# Changing a nanobody against a Hyalangium response regulator

The target is a response regulator from Hyalangium, or possibly one domain of it.

Target sequence: MSGMSRTVLILEDDADIRAALSALLDDAGMTVAAAAHGLAGLELLERIDTPCLIFLDWLMPVMSGREFLECLRASPRTCTVPVVVMTAGESEPPPGIAAFLRKPFGISQVHELLARYCDRGHGESPWTDA

Its site combines helical surface with neighbouring loops, mixing greasy side chains with acidic ones. The binder is a 116-residue nanobody, numbered sequentially along its chain rather than by an antibody scheme.

Starting sequence: QVQLVESGGGLVQPGGRLRLSCAASGFTSSIAAMQWYRQSPGTERELVAAIFLRVGKTDYGDSVKGRFTISRDNAKTTVYLEMNSLKPEDTATYYCSAIANLRQYWGRGTQVTVSS

Computed backbone of the complex, before any changes:
Amino acid sequence: MSGMSRTVLILEDDADIRAALSALLDDAGMTVAAAAHGLAGLELLERIDTPCLIFLDWLMPVMSGREFLECLRASPRTCTVPVVVMTAGESEPPPGIAAFLRKPFGISQVHELLARYCDRGHGESPWTDA
Amino acid sequence: QVQLVESGGGLVQPGGRLRLSCAASGFTSSIAAMQWYRQSPGTERELVAAIFLRVGKTDYGDSVKGRFTISRDNAKTTVYLEMNSLKPEDTATYYCSAIANLRQYWGRGTQVTVSS
């Protein structure tokens, strides 16, 4: 992959949510990388283009969303990647994230985030917005 | 009390090598990552290297990739920066940093001077 990344990374331990979000992002024209926890996410980051956006479940086994976010911020390659934190609970938003989404969240919220962080005019036309 | 203590800085000739150390103590939360930054007078701090302490994975700034290596001890309380093929432009104060509980902590720095 050369040029600007169209890759989105999903970290979500619920397989149904992970599959549904992956399908939504794939339908939107993104290259999707998905993992069930933070350690697998770190492995993927070494093999993929730097994502334009990361969807991060806050509560995950093995490596939590908080620890994963800390690792992202510690690395020169990933410290500026926008992160959308997803949660089912009453957690306060961590600082320095692109968005904080409570589950369940809608398709329009995802499309707005993609337009803001991933879709700067490329591949879009008026007739594909529906 | 949280402390990050750097050591190993000094004067070295171009093409030389140095090893910096940073010892972490007093942390009550797990440290997710440790980093080395550097800063020359009149410039912004530059992130040089990072290590994810739990898994040992590393990342580097483009200016040092292939020349510098970050590593950790078995206890995950000390990190090192092995600096090889040093150039005059590597002259800077080198700072250790740690990320824990979504906060960034800093050491006092150690001076590295690469000069003939």
């Amino acid at each position: 992959m050369s040029g600007m990344s169209r890759t989105v990374l999903i970290l979500e331990d619920d397989a149904d949510i992970r599959a549904a979000l992956s399908a939504l992002l794939d339908d939107a024209g993104m290259t999707v990388a998905a993992a069930a926890h933070g350690l697998a996410g770190l492995e993927l980051l070494e093999r993929i283009d730097t994502p334009c956006l990361i969807f991060l479940d806050w509560l995950m086994p093995v490596m939590s969303g908080r620890e994963f976010l800390e690792c992202l911020r510690a690395s020169p390659r990933t410290c500026t990647v926008p992160v959308v934190v997803m949660t089912a609970g009453e957690s306060e938003p961590p600082p320095g994230i692109a968005a904080f989404l409570r589950k369940p969240f809608g398709i329009s919220q995802v499309h707005e985030l993609l337009a803001r962080y991933c879709d700067r005019g490329h591949g879009e036309s008026p007739w594909t917005d529906a | 009390q949280v402390q990050l203590v750097e050591s190993g800085g000094g004067l070295v000739q171009p093409g030389g090598r140095l090893r910096l150390s940073c010892a972490a103590s007093g942390f009550t939360s797990s440290i997710a990552a440790m980093q080395w930054y550097r800063q020359s007078p009149g410039t912004e701090r530059e992130l040089v290297a990072a290590i994810f302490l739990r898994v040992g994975k590393t990342d580097y700034g483009d200016s040092v990739k292939g020349r510098f290596t970050i590593s950790r001890d078995n206890a995950k309380t000390t990190v090192y920066l092995e600096m090889n093929s040093l150039k005059p432009e590597d002259t800077a104060t080198y700072y250790c940093s740690a990320i824990a509980n979504l906060r960034q902590y800093w050491g006092r720095g150690t001076q590295v001077t690469v000069s003939s």

The structures are models, and every effect on binding is an estimate that no experiment has tested.

At the start, the nanobody's CDR1 loop meets the target's Glu70 and Ala74. CDR2 stretches from the target's Leu39 and Leu42 to its Ser75–Arg77 loop, and CDR3 lies along the helix carrying Arg66 and Glu70. Each trial changes the template, meaning the best design so far. Changed residues always belong to the nanobody.

## Trial 1: Asn for Asp59, Gln for Asn101

I'd call asparagine in place of Asp59, with glutamine in place of Asn101, a heavy loser for predicted binding. In CDR2, Asp59 hydrogen-bonds to the target's Ser75 and Arg77 backbone and rests on Pro76. In CDR3, Asn101 makes a backbone hydrogen bond to the target's Glu70. The variant has no reliable pose, so new contacts can't be read. Losing the charge at 59 may matter, as may lengthening 101.

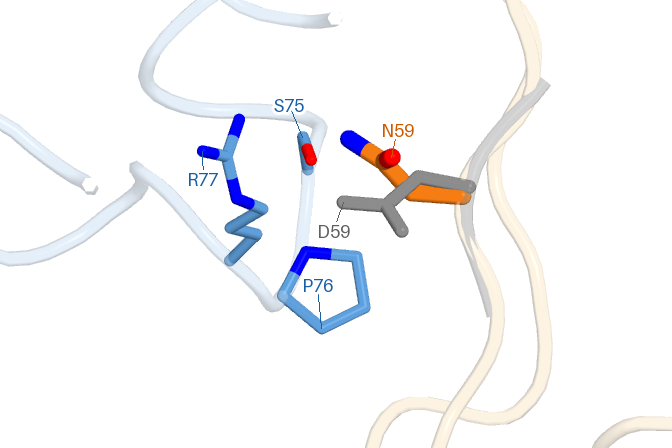
Asn for Asp59, overlaid on the template's pose near Ser75, Pro76 and Arg77, with the old side chain gray, the new one orange and target residues blue. Throughout, dashed lines are the polar contacts of just the one model drawn; the text counts only contacts that most of the models share.

## Trial 2: Gly for Arg54, Arg for Asn101

Glycine in place of Arg54, plus arginine in place of Asn101, seems to diminish modelled affinity sharply. CDR2's Arg54 forms a salt bridge with the target's Glu67, touches Met63 and hydrogen-bonds to the Val62 backbone. Glycine has no side chain to offer, a plausible cost, though the variant's uncertain placement leaves arginine at 101 a suspect too.

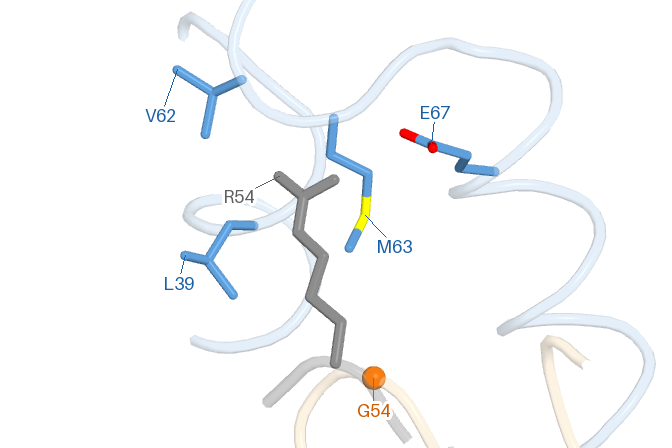
Gly for Arg54, with the target's Val62, Met63 and Glu67.

## Trial 3: Trp for Phe52, Tyr for Asn101

If tryptophan goes in place of Phe52 and tyrosine in place of Asn101, the template is predicted to remain the better binder. Phe52, in CDR2, sits against the target's Leu42, Cys71 and Ser75. Both replacements add bulk and either might crowd the interface, but the model finds no convincing fit to check.

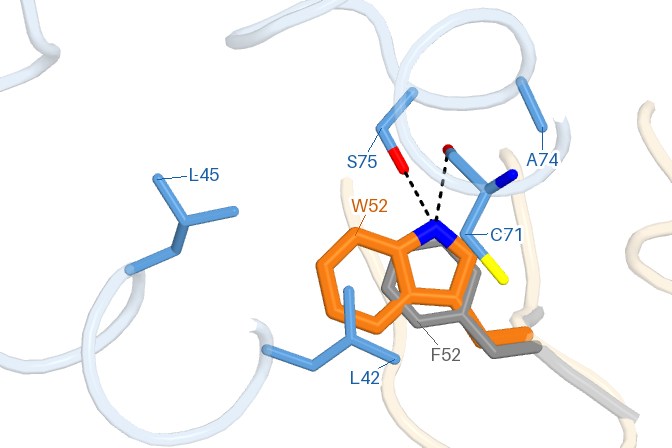
Trp for Phe52, with the target's Leu42, Cys71 and Ser75.

## Trial 4: Thr for Phe52, Ile for Lys57

Predicted affinity with threonine in place of Phe52 and isoleucine in place of Lys57: improved. Threonine keeps only the contact with the target's Cys71. Further along CDR2, Lys57 merely grazed the target's Glu46, whereas isoleucine lies against both Glu46 and Leu42. Greasy coverage of that leucine thus passes from 52 to 57, so the changes may cooperate. This becomes the template.

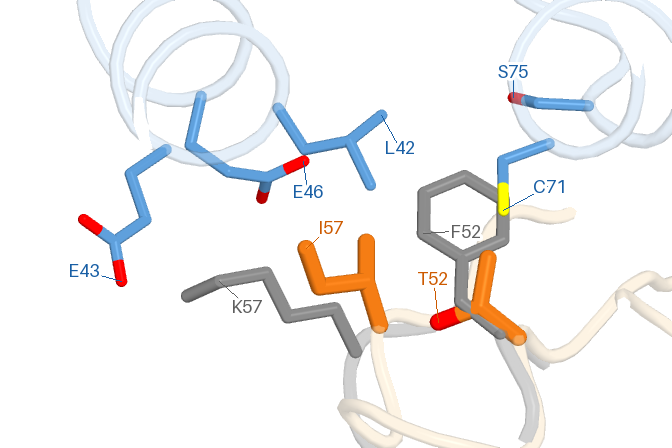
Thr for Phe52 and Ile for Lys57, with the target's Leu42, Glu46 and Cys71.

## Trial 5: Pro for Thr52, Ile for Leu53

With proline in place of Thr52 and isoleucine in place of Leu53, computed binding is stronger than the template's. Proline keeps the contact with the target's Cys71, and neither residue at 53 touches the target consistently. The nanobody's Asp59 stops packing against the target's Ser75 but retains its hydrogen bond. The contacts don't explain the gain, though proline might stiffen CDR2. Both changes carry forward.

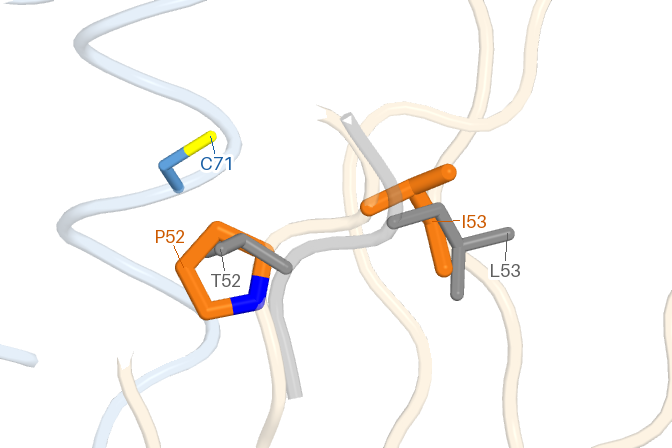
Pro for Thr52 and Ile for Leu53, with the target's Cys71.

## Trial 6: Ile for Val55, Lys for Asp59

I'd call isoleucine in place of Val55, with lysine in place of Asp59, a loser by a wide predicted margin. CDR2's Val55 touches the target's Leu39, and isoleucine preserves that greasy character. Lysine, however, reverses the charge at 59 and cannot accept hydrogen bonds as aspartate does. It is the likelier cause, although no dependable pose emerges.

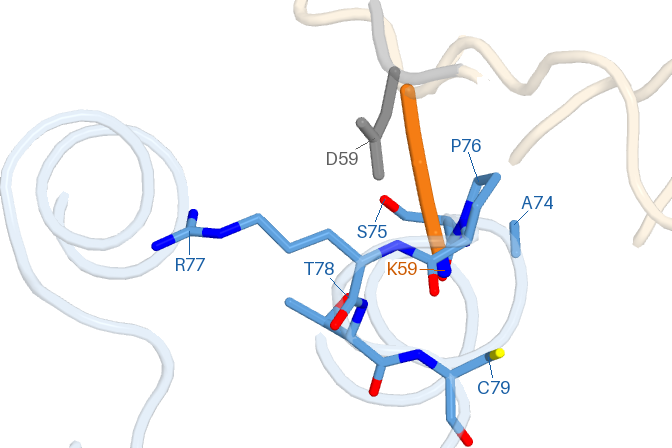
Lys for Asp59, overlaid on the template's pose near the target's Ser75, Pro76 and Arg77.

## Trial 7: Tyr for Ile99, Arg for Leu102

Tyrosine in place of Ile99, alongside arginine in place of Leu102, seems to cut predicted affinity severely. Both original CDR3 residues lean on the target's Glu70, and Leu102 also covers Arg66 and bonds to Glu70 through backbone. The model can't place the variant confidently. Tyrosine may be too large, or the new arginine may repel the target's Arg66.

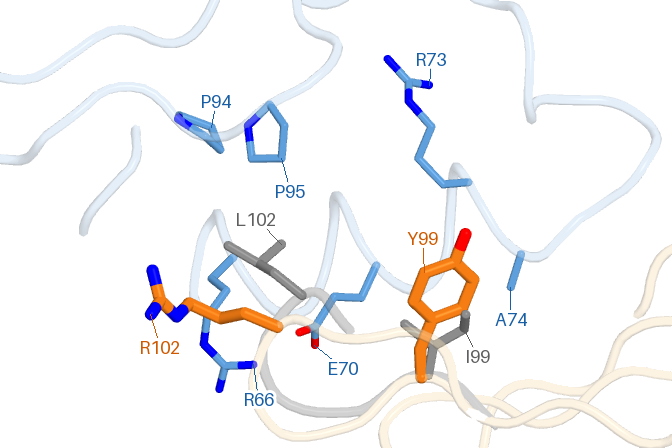
Tyr for Ile99 and Arg for Leu102, overlaid on the template's pose near the target's Arg66 and Glu70.

## Trial 8: Leu for Ile57, Tyr for Asp59

With leucine in place of Ile57 and tyrosine in place of Asp59, the template is expected to bind far better. In the template, Ile57 fits against the target's Leu42, Glu43 and Glu46. Leucine branches differently, while tyrosine puts a large ring where a small acid bonded to the target's loop. Either could explain the unsettled pose.

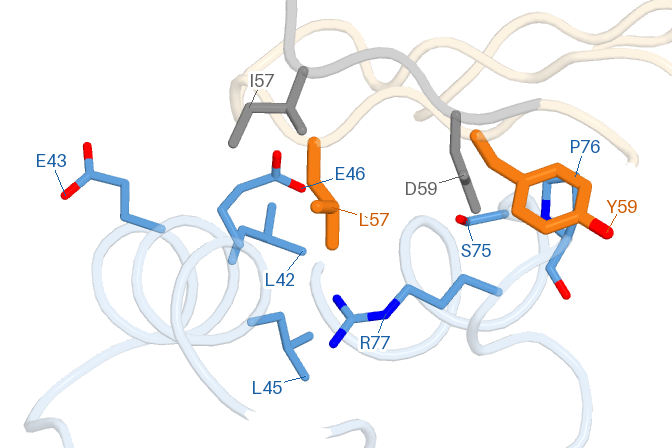
Leu for Ile57 and Tyr for Asp59, overlaid on the template's pose near the target's Leu42, Glu46 and Ser75.

## Trial 9: Asp for Asn101, Leu for Arg103

Predicted affinity with aspartate in place of Asn101 and leucine in place of Arg103: improved. Aspartate, similar in size to asparagine, keeps the backbone hydrogen bond to the target's Glu70. CDR3's Arg103 had no consistent partner, but leucine settles against Thr128 in the target's C-terminal tail. That contact may help, as may making CDR3 less positive near the target's Arg66. The pair joins the template.

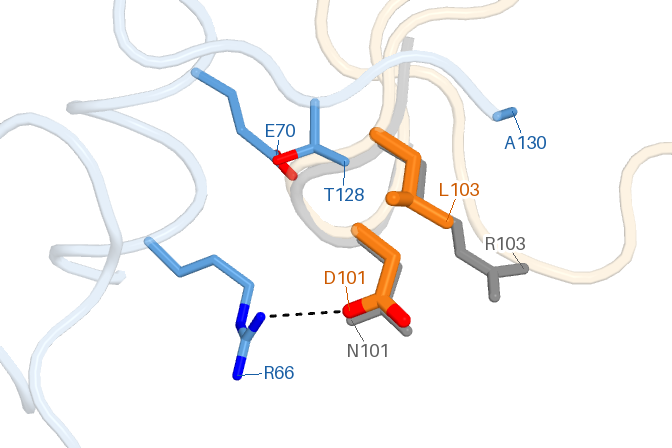
Asp for Asn101 and Leu for Arg103, with the target's Arg66, Glu70 and Thr128.

## Trial 10: Gly for Asp59, Ser for Leu102

With glycine in place of Asp59 and serine in place of Leu102, computed binding is much weaker than the template's. Glycine removes the side chain that bonds to the target's Ser75, and small, polar serine offers little cover for the target's Arg66 and Glu70. No credible pose remains, perhaps because two separate patches suffer at once.

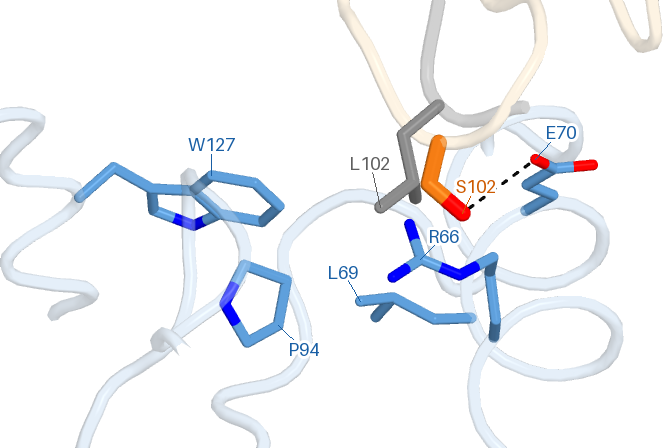
Ser for Leu102, with the target's Arg66, Leu69 and Glu70.

## Trial 11: Val for Ile57, Gln for Asp59

I'd call valine in place of Ile57, with glutamine in place of Asp59, a big loser in the predictions. Valine has less reach toward the target's Leu42. Glutamine can still hydrogen-bond, but is longer than aspartate and uncharged. The placement is too uncertain to tell which difference counts.

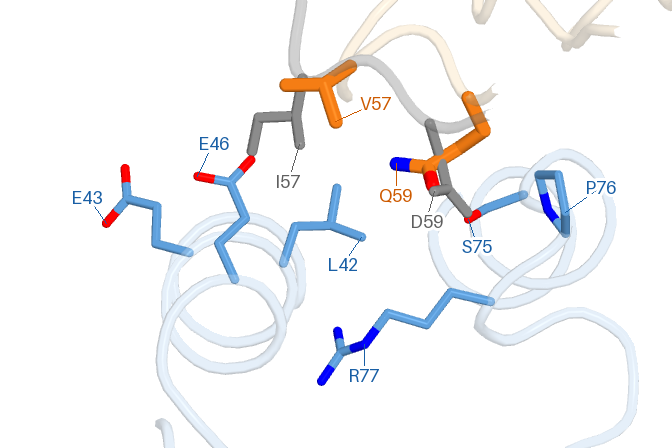
Val for Ile57 and Gln for Asp59, with the target's Leu42, Glu46 and Ser75.

## Trial 12: Phe for Arg54, Met for Asp59

Phenylalanine in place of Arg54, plus methionine in place of Asp59, seems to reduce modelled affinity drastically. These greasy side chains can reproduce neither the salt bridge to the target's Glu67 nor aspartate's hydrogen bonds to its loop, which probably explains the lack of a firm pose.

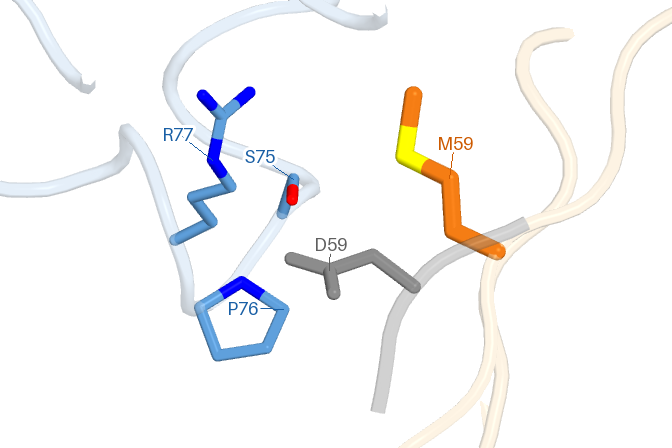
Met for Asp59, with the target's Ser75, Pro76 and Arg77.

## Trial 13: Val for Gln35, Gly for Ile99

If valine goes in place of Gln35 and glycine in place of Ile99, the template is predicted to stay far ahead. CDR1's Gln35 touches the target's Ala74 and hydrogen-bonds to its backbone, while Ile99 now contacts the target's Trp127 as well as Glu70. Valine's side chain cannot make that bond, and glycine likely leaves a gap. The variant docks unconvincingly.

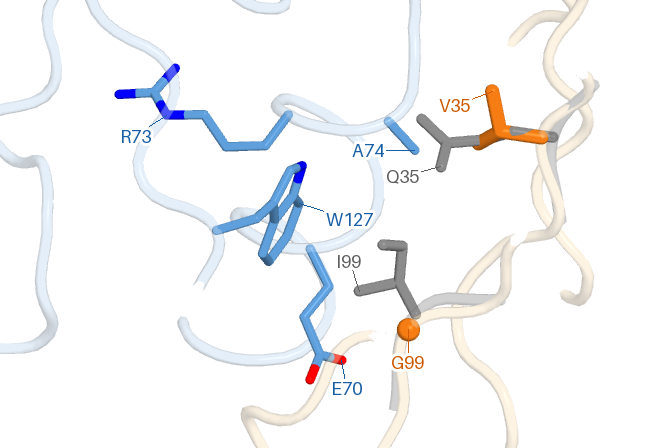
Val for Gln35 and Gly for Ile99, overlaid on the template's pose near the target's Glu70, Ala74 and Trp127.

## Trial 14: Met for Asp59, Phe for Tyr105

Predicted affinity with methionine in place of Asp59 and phenylalanine in place of Tyr105: greatly reduced. CDR3's Tyr105 rests on the target's Ala130, and phenylalanine lacks only its hydroxyl. With so mild a companion, suspicion falls on losing aspartate's hydrogen bonds, though there is no trustworthy pose to confirm it.

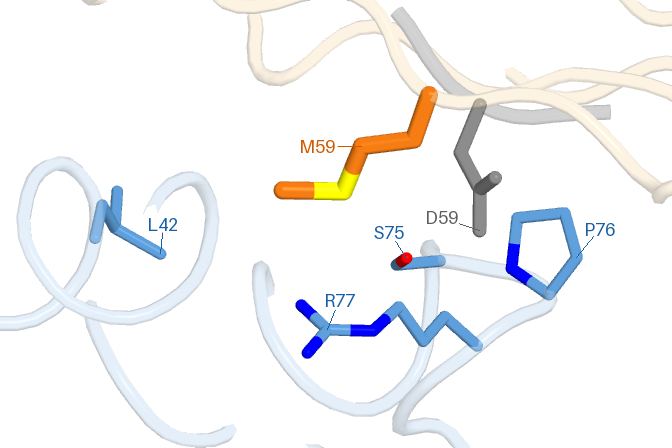
Met for Asp59, with the target's Leu42, Ser75, Pro76 and Arg77.

## Trial 15: Trp for Val55, Leu for Asp59

With tryptophan in place of Val55 and leucine in place of Asp59, computed binding falls far below the template's, and the pose is unresolved. Tryptophan may overfill valine's spot beside the target's Leu39. Leucine roughly shares aspartate's shape but has no polar atoms in its side chain for the target's Ser75.

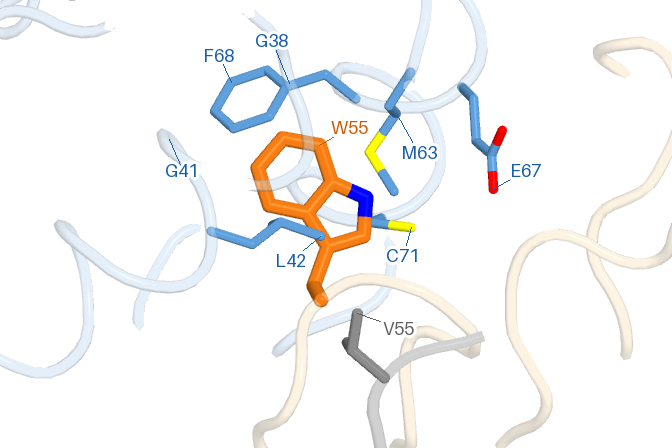
Trp for Val55, overlaid on the template's pose near the target's Leu42, Met63 and Cys71.

## Trial 16: Arg for Ala33, Phe for Asp101

I'd call arginine in place of Ala33, with phenylalanine in place of Asp101, a loser for predicted binding, and by a long way. CDR1's Ala33 only brushes the target's Ala74, and there may be no room for arginine. A ring at 101 might disturb the backbone bond to the target's Glu70. Without a clear pose, both remain guesses.

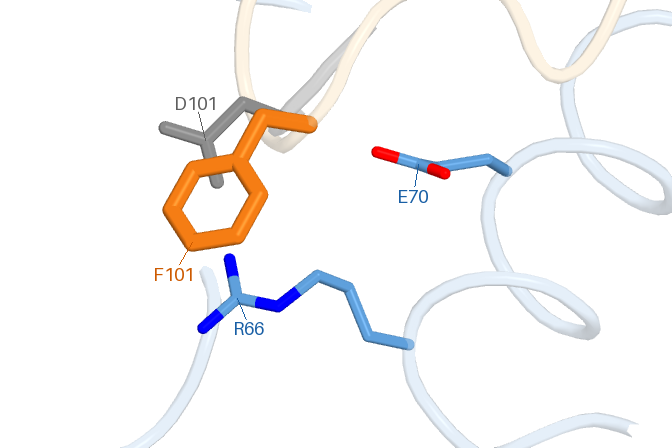
Phe for Asp101, overlaid on the template's pose near the target's Arg66 and Glu70.

## Trial 17: Asp for Gln35, Gln for Asp59

Aspartate in place of Gln35, together with glutamine in place of Asp59, seems to weaken predicted affinity greatly, leaving the docking uncertain. The swap preserves net charge, but geometry and bonding roles differ. Aspartate is shorter and cannot donate a hydrogen bond to the target's Ala74 backbone, while glutamine may overshoot the target's Ser75.

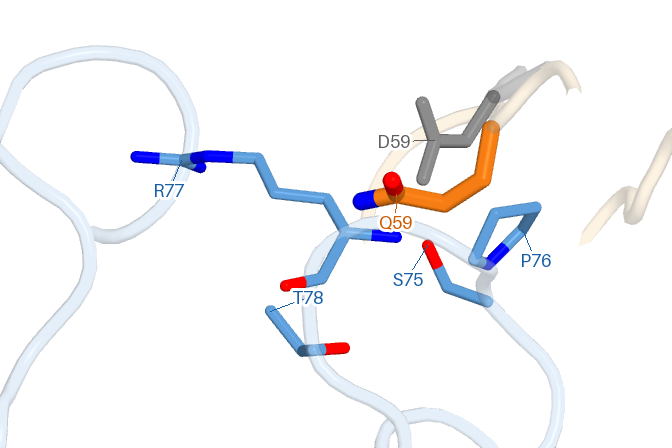
Gln for Asp59, overlaid on the template's pose near the target's Ser75, Pro76 and Arg77.

## Trial 18: Arg for Ile57, Tyr for Asp101

With arginine in place of Ile57 and tyrosine in place of Asp101, the template is expected to be much the better binder. Arginine could in principle pair with the target's Glu43 or Glu46, but gives up isoleucine's fit against Leu42. Tyrosine adds bulk near the target's Glu70. No secure pose results, and either change could be responsible.

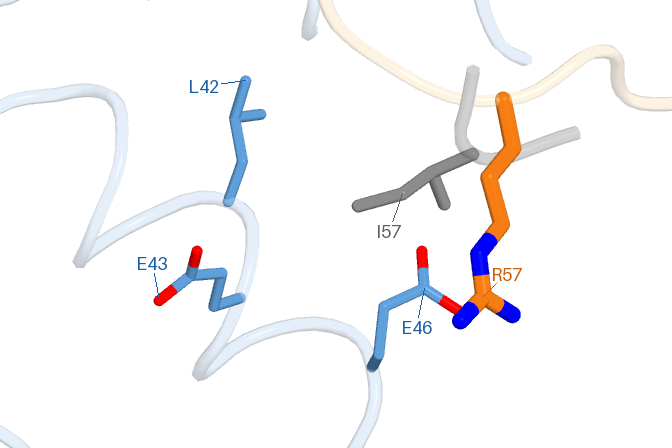
Arg for Ile57, with the target's Leu42, Glu43 and Glu46.

## The overall best design

The trial 9 design leads, with predicted binding far better than the start's and a moderately confident interface. It carries Pro52, Ile53, Ile57, Asp101 and Leu103.

Final sequence: QVQLVESGGGLVQPGGRLRLSCAASGFTSSIAAMQWYRQSPGTERELVAAIPIRVGITDYGDSVKGRFTISRDNAKTTVYLEMNSLKPEDTATYYCSAIADLLQYWGRGTQVTVSS

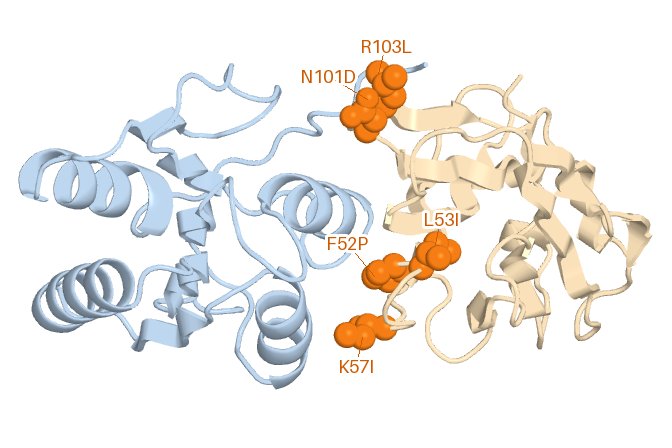
The final complex, with the target pale blue, the nanobody pale orange and side chains that differ from the start as orange spheres.

## What this target wants

The predictions favor keeping the nanobody's polar anchors: Gln35 for the target's Ala74 backbone, Arg54 for its Glu67 and Val62, and Asp59 for its Ser75–Arg77 loop. Every variant lacking Asp59 fares far worse, even with asparagine. Changes always come in pairs, however, so single-position preferences are inferences.

Around those anchors, the models prefer modest, greasy side chains. In CDR2, that means Pro52 on the target's Cys71, Val55 on its Leu39 and Ile57 on its Leu42. In CDR3, Ile99 and Leu102 cover the target's Glu70, while a compact aspartate at 101 keeps a backbone bond to it. The target's tail adds packing for the nanobody's Leu103 and Tyr105, and backbone hydrogen bonds for its Gln104.

The predictions discourage large rings at 52, 55, 99 and 101, stripping 54, 99 or 102 down to a tiny residue, and adding positive charge simply because the site has glutamates.